The target is a UrcA family protein from Burkholderiales, and the sequence used here may be a single domain of it. Its binding site combines a helical flank, an exposed strand and the loop that follows that strand. The binder is an 88-residue minibinder. Every structure and outcome below is computed, and none has been measured.

Target sequence: MLNRTTTYKVSLALCSAMLCAATSAAPETAPRVAVNDPKVLMLAAIDAPDGRAAGKLTGELADAITQRFSATSALFMEVTTLARYAQDGCRRLNVRFWQEGVRLAAGQALHKQTIDIGINYCRNGQPPASLRLEKTP

Starting binder sequence: MEEKEEIIENFKSGNYDITISYISTSSGHRYTILVKIEYKNKKPKKIKKDDVLLTILVDNQDEIKSKLDIALKFYPYAFGLKDEEEEE

Co-folded model of the target and the binder:
């Protein structure tokens, strides 16, 4: 019955060492910068020291996604860096879109929906010419 | 043979070759939307599935259409295929 649902659900106030290990309880710190173009956040992540950028997506893409899911809240976008390529400005990124208040039917199943997209992407809007990884400085 | 890959759609958009595949395994269904391109210069032969340009993994069959729809809307913005209407 209990399959392997071993997700570490760390209660706050428990092991301090678990907290230091970036537990799943870490809050999602998404600055609420509104952008109407997802590339802005992707570029910001490429240039950020921690490889992350987050914001609220607006505009045509956000409207289409919000309408598709009948959501009642804003669409948020979080970009993180999965790998750095040797070519300058090129990364493997994860682009996460998430949205709360998603309702799939008129009854309601208000819940958070998350979509993750892995993408090889460069600052100039092009894919990398090579997937050779950057050596750690 | 417990993995089966089935190509559902293949089309081009700009310089990108888009392939949408379903991969079923014994441990469950894993569906993928793959966006492939030719790299401009010598393409390394070490590119694997995980190294394709863009991937979206879908665990639930009921979500394939919705995530496919999102992927088809997103990738043109990411790769500048919509920049022609752009914005300076």
């Amino acid at each position: 019955m209990l399959n392997r649902t071993t997700t570490y659900k760390v209660s706050l106030a428990l092991c301090s060492a678990m907290l230091c290990a970036a537990t799943s309880a870490a809050p999602e710190t998404a600055p609420r910068v509104a952008v109407n173009d997802p590339k802005v956040l992707m570029l910001a992540a490429i240039d950020a020291p921690d490889g992350r950028a987050a914001g609220k997506l607006t505009g045509e893409l956000a409207d289409a996604i919000t309408q598709r899911f009948s959501a009642t809240s804003a669409l948020f976008m979080e970009v993180t860096t999965l790998a750095r390529y040797a070519q300058d400005g090129c990364r493997r990124l994860n682009v996460r879109f998430w949205q709360e208040g998603v309702r799939l039917a008129a009854g309601q199943a208000l819940h958070k929906q998350t979509i993750d997209i892995g993408i090889n992407y460069c600052r100039n809007g092009q894919p990398p010419a090579s997937l050779r990884l950057e050596k750690t400085p | 043979m417990e993995e089966k890959e089935e190509i559902i759609e293949n089309f081009k958009s700009g310089n990108y070759d888009i392939t949408i595949s379903y991969i079923s395994t014994s441990s469950g269904h894993r569906y993928t939307i793959l966006v492939k391109i030719e790299y401009k210069n010598k393409k390394p032969k070490k590119i694997k599935k995980d190294d394709v340009l863009l991937t979206i993994l879908v665990d639930n069959q009921d979500e394939i259409k919705s995530k496919l729809d999102i992927a088809l809307k997103f990738y043109p913005y990411a790769f500048g295929l919509k920049d022609e209407e752009e914005e300076e």

At the start, the binder's fourth strand pairs with the target strand at Gly118 and Asn120. The binder's helix lies alongside, placing Ile70, Phe74, Tyr77 and Phe79 against largely nonpolar target side chains. Each candidate is made from the running best and compared with it, and substitutions always name binder residues.

If Leu54Lys is applied to the binder, binding is predicted to stay about flat. On the binder's fourth strand, leucine rests against the target's Ile117 and Ile119, whereas lysine only grazes Gly118. The pose shifts, and binder Val52 picks up contacts with the target's Asn120, Pro127 and Pro128, which may offset the loss. The starting design remains the running best.

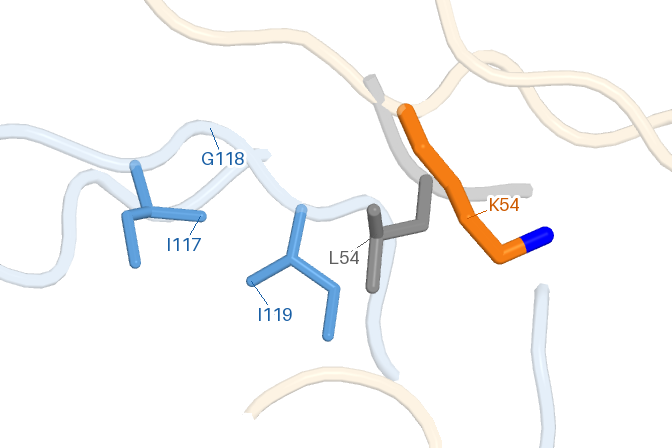
Leu54Lys near the target's Ile117, Gly118 and Ile119, with the old side chain in gray, the new one in orange and target residues in blue. Throughout, dashed lines are the polar contacts of just the one model drawn; the description keeps to bonds found in a majority of the models.

Once Ile70Ser is introduced, the binder is predicted to become a much weaker binder. Isoleucine projects from the helix into a nonpolar patch formed by the target's Ile65, Phe69 and Ile115. With serine, the complex cannot be placed with confidence. A small polar side chain probably leaves that patch unfilled, and because this substitution stands alone, the loss can be assigned to it.

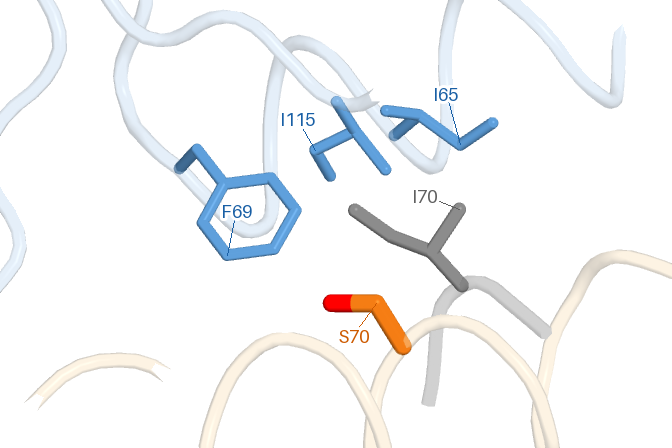
Ile70Ser beside the target's Ile65, Phe69 and Ile115.

Within the binder, the Lys65Trp + Lys73Trp + Phe74Leu change decreases predicted affinity for the target. All three lie on the helix. Trp65 makes no lasting contact, while Trp73 reaches beyond the target's Ala64 to Ile65 and Arg68. Phe74 had filled a pocket lined by the target's Pro38, Met42, Val95, Phe97 and Ile117, but leucine meets only Leu61, Ile65 and Phe97 in a shifted pose. Poorer filling is a plausible cause, though the substitutions cannot be separated.

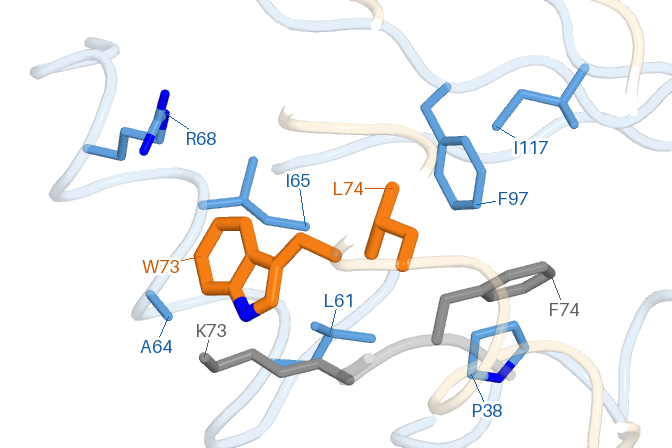
Phe74Leu and Lys73Trp among the target's Pro38, Leu61, Ala64, Ile65, Arg68, Phe97 and Ile117.

The Phe79Tyr variant shows better predicted binding. The ring, on the binder's helix, still lies against the target's Ile119 and Tyr121, and now also reaches Gln126 and Pro127. The added hydroxyl forms a hydrogen bond to the backbone of target Asn120. Tyrosine seems to suit a spot where nonpolar surface borders an available backbone group. This candidate becomes the running best.

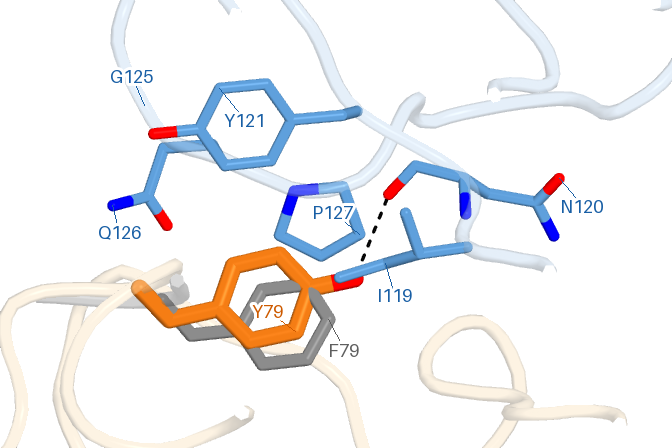
Phe79Tyr with the target's Ile119, Asn120, Tyr121, Gln126 and Pro127.

The binder with Ser24Ile + Leu54Ala + Lys73Arg is predicted to underperform the running best. Position 24, on the second strand, stays out of contact. Ala54 gives up leucine's packing on the target's Ile117 and Ile119, and Arg73 trades Ala64 for a faint touch on Leu61. Binder Thr55 also loses its hydrogen bonds to the target's Arg92 and Gly118. Loosened strand pairing may be responsible, since lysine at 54 lost the same packing at no clear cost.

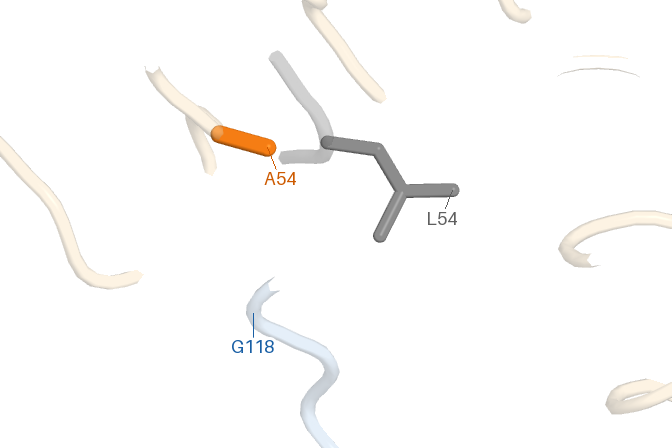
Leu54Ala near the target's Gly118, with the old binder overlaid on the new pose.

If Ile47Thr + Asp51Leu + Phe74Tyr is applied, binding is expected to stay roughly level. Loop position 47 remains at the fringe of the interface. Leu51, on the fourth strand, gains a backbone hydrogen bond to the target's Asn120 and packs against Ala129, Ser130 and Leu131. Tyr74 keeps phenylalanine's pocket contacts and adds target Leu61, suggesting that the pocket accepts either ring. The extra contacts bring no clear benefit, and the set is not kept.

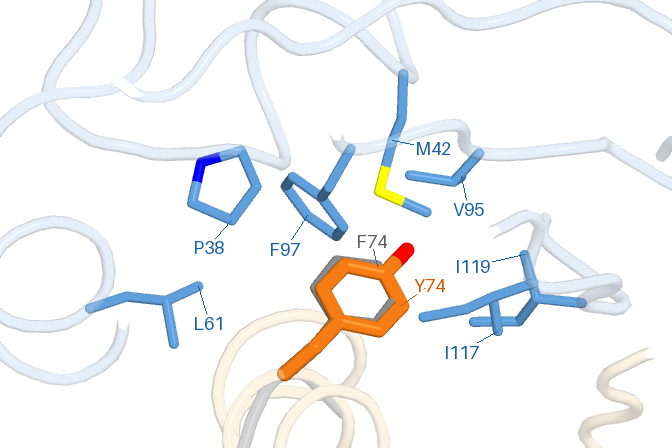
Phe74Tyr among the target's Pro38, Met42, Leu61, Val95, Phe97, Ile117 and Ile119.

Once Ser13Ile is introduced, the binder is modelled as neither tighter nor weaker. The position lies on the binder's first strand, and neither side chain makes steady contact with the target, so the added nonpolar surface has no partner there. Serine stays.

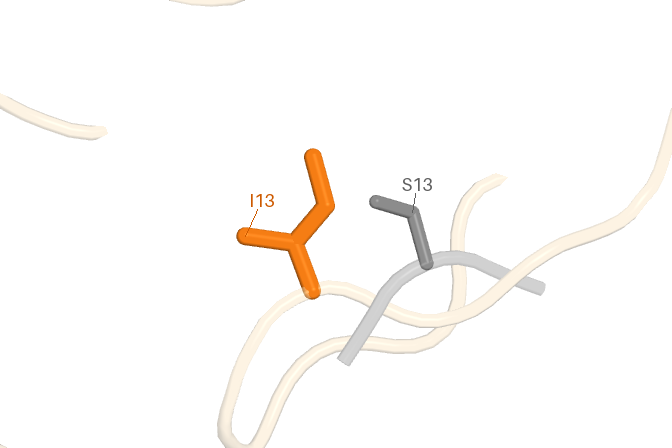
Ser13Ile, with no target residue close enough to be drawn.

Within the binder, Ile56Val + Phe74Met + Tyr77Gln lowers computed affinity. Strand position 56 only brushes the target's Asp116 and Ile117, before and after. Met74 keeps part of the pocket but loses the target's Pro38, Met42 and Ile119. Gln77 still meets target Pro38, but without tyrosine's packing on Leu61 or its hydrogen bond to Glu60. Flexible chains probably cover this surface less well than the rings, although each substitution's share is unknown.

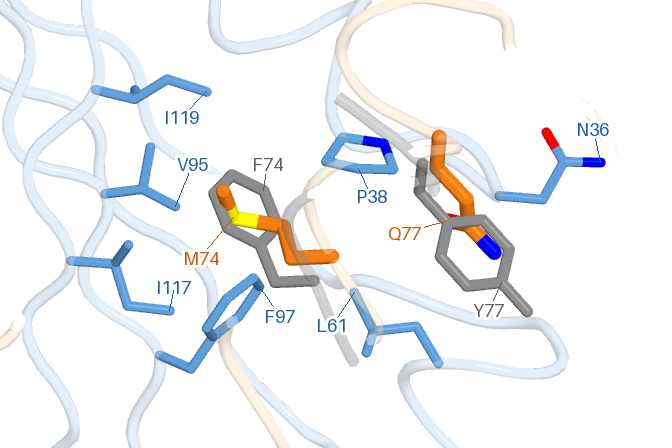
Phe74Met and Tyr77Gln near the target's Pro38, Leu61, Val95, Phe97, Ile117 and Ile119.

The Lys46Thr + Lys67Gly + Ala71Ser variant shows far poorer predicted binding. No reliable pose emerges, so only the old contacts can guide us. Loop residue Lys46 merely skims the target's Gln126. On the helix, Lys67 hydrogen-bonds to the backbone of target Thr114 and lies along Ile115, while Ala71 sits against Ile117. Glycine removes the lysine side chain and tends to destabilize helices, and serine brings polarity to a nonpolar contact. Either could contribute.

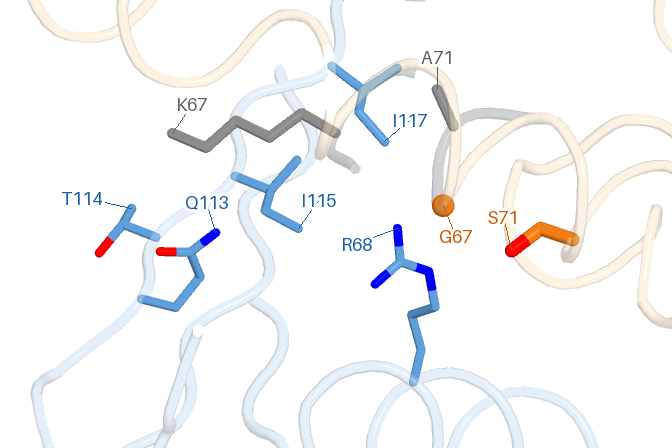
Lys67Gly and Ala71Ser overlaid on the earlier design's pose, near the target's Arg68, Gln113, Thr114, Ile115 and Ile117.

The binder with Lys73Asn is predicted to roughly match the running best. Lysine leans on the target's Ala64, whereas the shorter asparagine makes only slight contact with Leu61. The Ala64 contact therefore seems dispensable, as suits a helix position at the rim of the interface. The running best is unchanged.

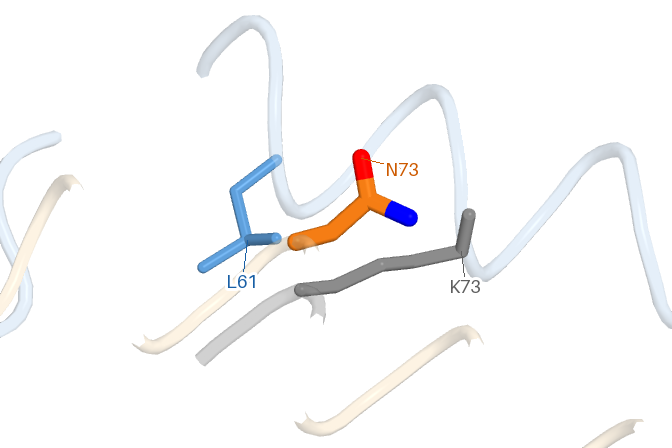
Lys73Asn near the target's Leu61, with the old binder overlaid on the new pose.

If Lys67Ile + Ile70Asp + Phe74Val is applied, binding is predicted to fall sharply. The complex again has no dependable arrangement. Isoleucine cannot make lysine's hydrogen bond to target Thr114, aspartate would bury a charge against the target's Ile65, Phe69 and Ile115, and valine is much smaller than the ring it replaces. The result agrees with Ile70Ser, but does not isolate any position.

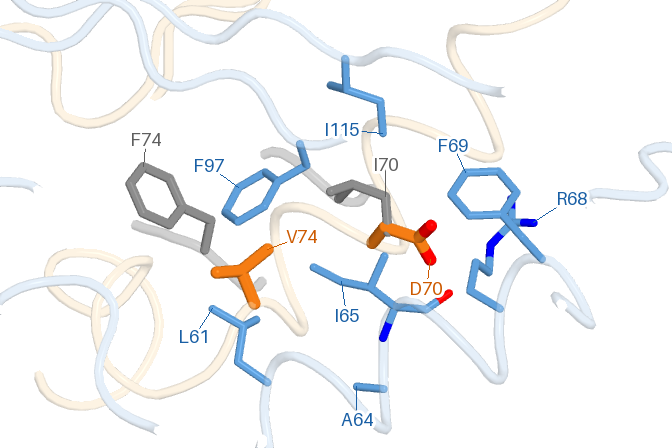
Phe74Val and Ile70Asp overlaid on the earlier design's pose, among the target's Leu61, Ile65, Arg68, Phe69, Phe97 and Ile115.

Once Asp50Glu + Thr55Ser + Lys73Arg is introduced, the binder is predicted to bind more tightly. Loop residue Glu50 has no steady target contact. Ser55 preserves threonine's hydrogen bond to the target's Arg92 and its backbone pairing with Gly118, and Arg73 only lightly touches Leu61 and Ala64. Binder Lys49 gains a hydrogen bond to the backbone of target Ala129, which may help, but the substituted residues' own contacts do not explain the gain. All three are carried forward in the new running best.

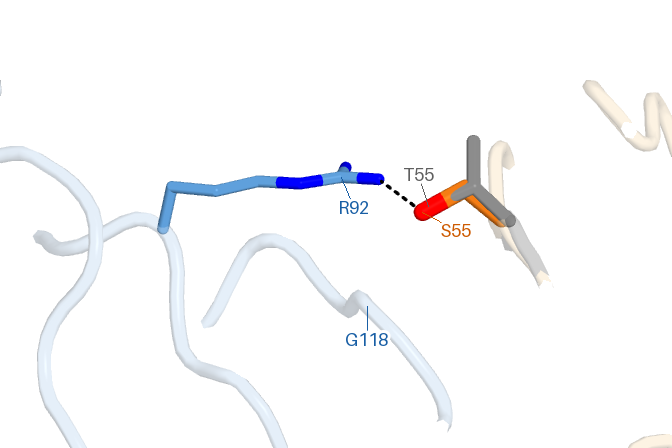
Thr55Ser beside the target's Arg92 and Gly118.

Within the binder, the Ser66Val change greatly decreases predicted affinity. Serine, on the helix, hardly reaches the target's Arg68, while valine packs against both Arg68 and Phe69. Elsewhere, binder Lys49 loses its bond to target Ala129 and binder Ala71 leaves target Ile117. The branched side chain may nudge the helix out of place or fit poorly within it. More local contact need not mean a better design.

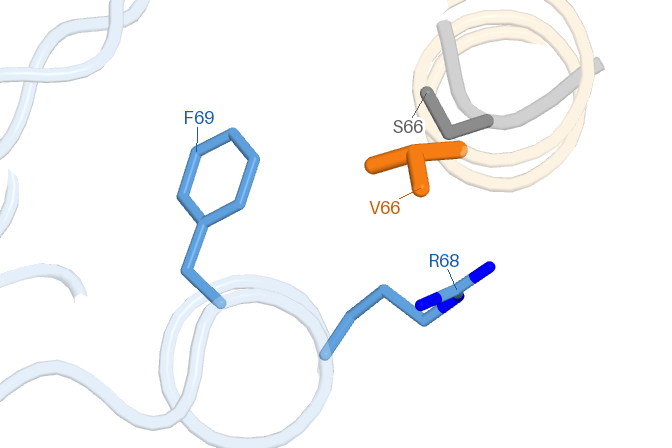
Ser66Val beside the target's Arg68 and Phe69.

The Tyr77Ser variant shows poorer predicted binding. Tyrosine spans the target's Pro38, Glu60 and Leu61 and hydrogen-bonds to Glu60, whereas serine retains only Pro38. The backbone pairing of binder Leu57 with target Asp116 also disappears. Together with the earlier glutamine variant, this suggests that a polar group is not enough, and that the ring supplies both packing and reach.

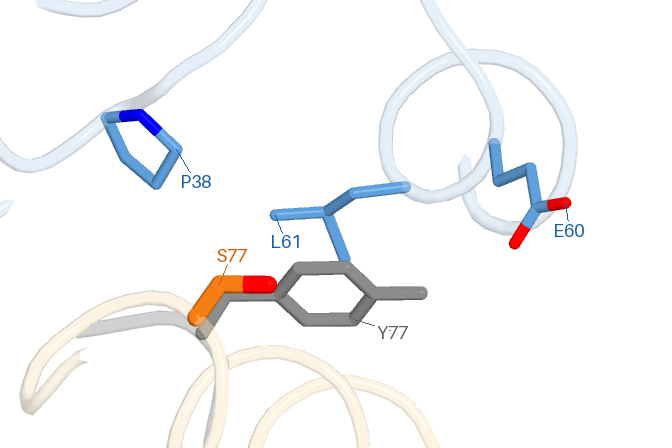
Tyr77Ser with the target's Pro38, Glu60 and Leu61.

The binder with Thr19Ser + Ile56Val + Leu57Ile is predicted to fall far short of the running best. Position 19, on the second strand, makes no lasting target contact. Val56 now packs on the target's Ile115 and Ile117, but Ile57 loses leucine's backbone pairing with Asp116 and the pose shifts. Even a new salt bridge from binder Lys82 to target Glu60 does not compensate. These mild-looking substitutions may together disturb how the strands line up.

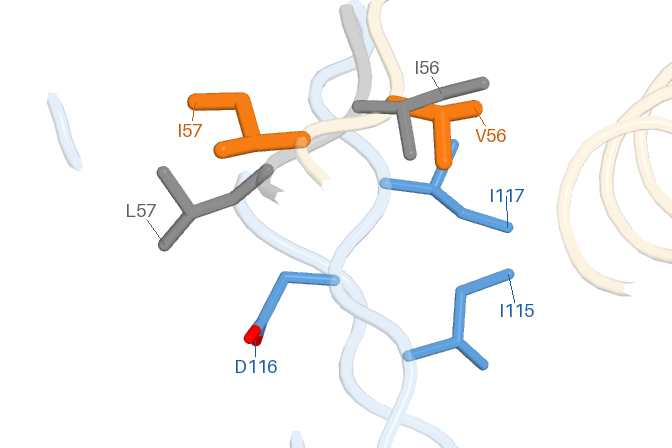
Ile56Val and Leu57Ile along the target's Ile115, Asp116 and Ile117.

If Lys36Leu + Leu54Ala + Lys67Asp is applied, binding is expected to drop steeply. Position 36, on the third strand, stays out of contact, and Ala54 still meets the target's Ile119. Asp67 keeps contact with target Ile115 but loses the hydrogen bond to Thr114, as a carboxylate cannot donate one to a backbone carbonyl. Strand pairing also changes, forming at target Asn120 and breaking at Asp116.

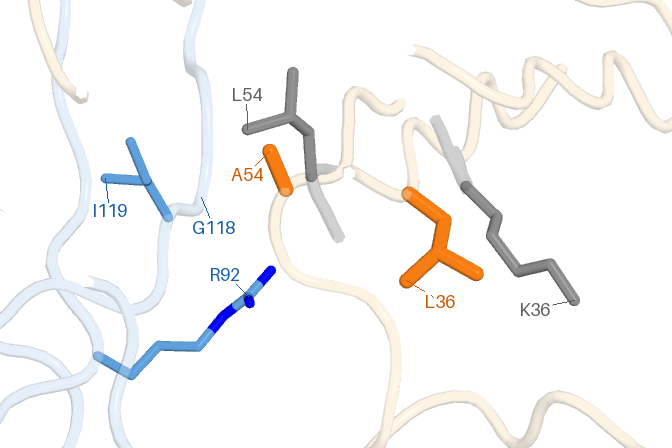
Leu54Ala and Lys36Leu, with the target's Arg92, Gly118 and Ile119.

Once His29Gly + Val35Leu + Lys67Asp is introduced, the binder is predicted to be far weaker. Neither loop position 29 nor strand position 35 holds a target contact, before or after. Asp67 again touches the target's Ile115 without bonding to Thr114. A similar loss with different companions points toward Lys67Asp, although the other substitutions could affect the binder's own fold.

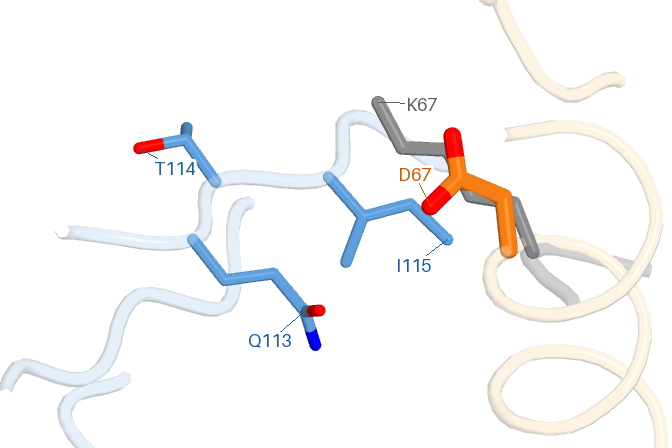
Lys67Asp near the target's Gln113, Thr114 and Ile115.

Within the binder, Lys48Pro + Lys67Asp + Tyr77Ser sharply reduces computed affinity. No pose can be trusted here. Lys48 only grazes the target's Gln126, though proline could constrain its loop. The other substitutions remove the side chains that bond to the target's Thr114 and Glu60. This loss is larger than that of Tyr77Ser alone, consistent with a further cost at position 67.

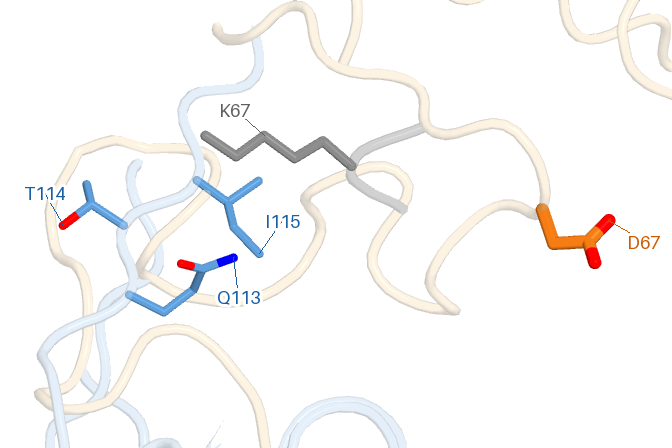
Lys67Asp overlaid on the earlier design's pose, near the target's Gln113, Thr114 and Ile115.

The Ser55Asn + Asp69Ala + Phe74Leu variant shows much poorer predicted binding. Asn55 keeps the backbone pairing with target Gly118 but loses the hydrogen bond to Arg92. Ala69, on the helix, still touches target Arg68 but cannot form aspartate's salt bridge. Leu74 loses the target's Met42, Val95 and Ile119. Each loss could matter, and this candidate cannot rank them.

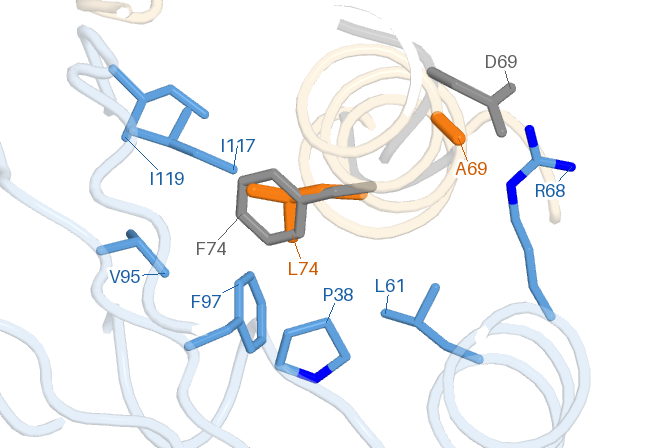
Phe74Leu and Asp69Ala among the target's Pro38, Leu61, Arg68, Val95, Phe97, Ile117 and Ile119.

The best design overall carries Asp50Glu + Thr55Ser + Lys73Arg + Phe79Tyr. It is predicted to bind far better than the starting design, and its interface is modelled with confidence.

Final binder sequence: MEEKEEIIENFKSGNYDITISYISTSSGHRYTILVKIEYKNKKPKKIKKEDVLLSILVDNQDEIKSKLDIALRFYPYAYGLKDEEEEE

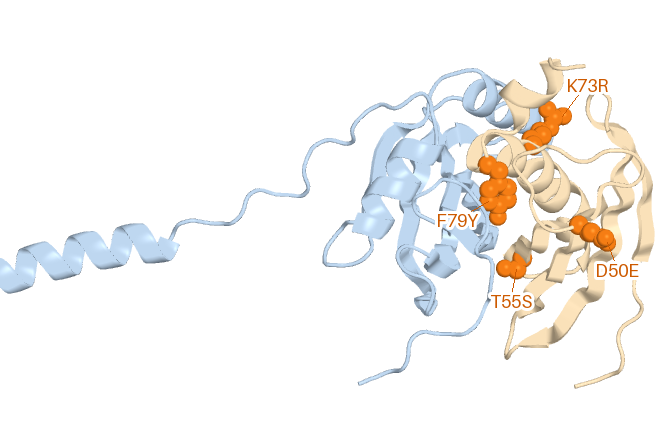
The whole final complex, with the target in pale blue, the binder in pale orange and the side chains that differ from the start as orange spheres.

For this target, the predictions favor a helix that fills the nonpolar surface, next to a strand that pairs with the target's Asp116 and Gly118. Single substitutions give the firmest advice. Binder position 70 favors a bulky nonpolar residue such as isoleucine, and position 66 favors serine over valine. Positions 77 and 79 favor tyrosine, which packs while hydrogen-bonding to the target's Glu60 and Asn120 backbone, respectively.

Combined substitutions suggest, less firmly, an aromatic ring at binder position 74 and lysine at 67 to reach the target's Thr114 backbone. They also support keeping serine or threonine at 55 for target Arg92, and aspartate at 69 for target Arg68. Binder positions 13 and 73 appear more forgiving, and 54 tolerates lysine. The predictions argue against polar or charged residues at 70, non-aromatic replacements at 74 or 77, aspartate at 67, and changes that add local contacts while unsettling the strand pairing or the seating of the helix.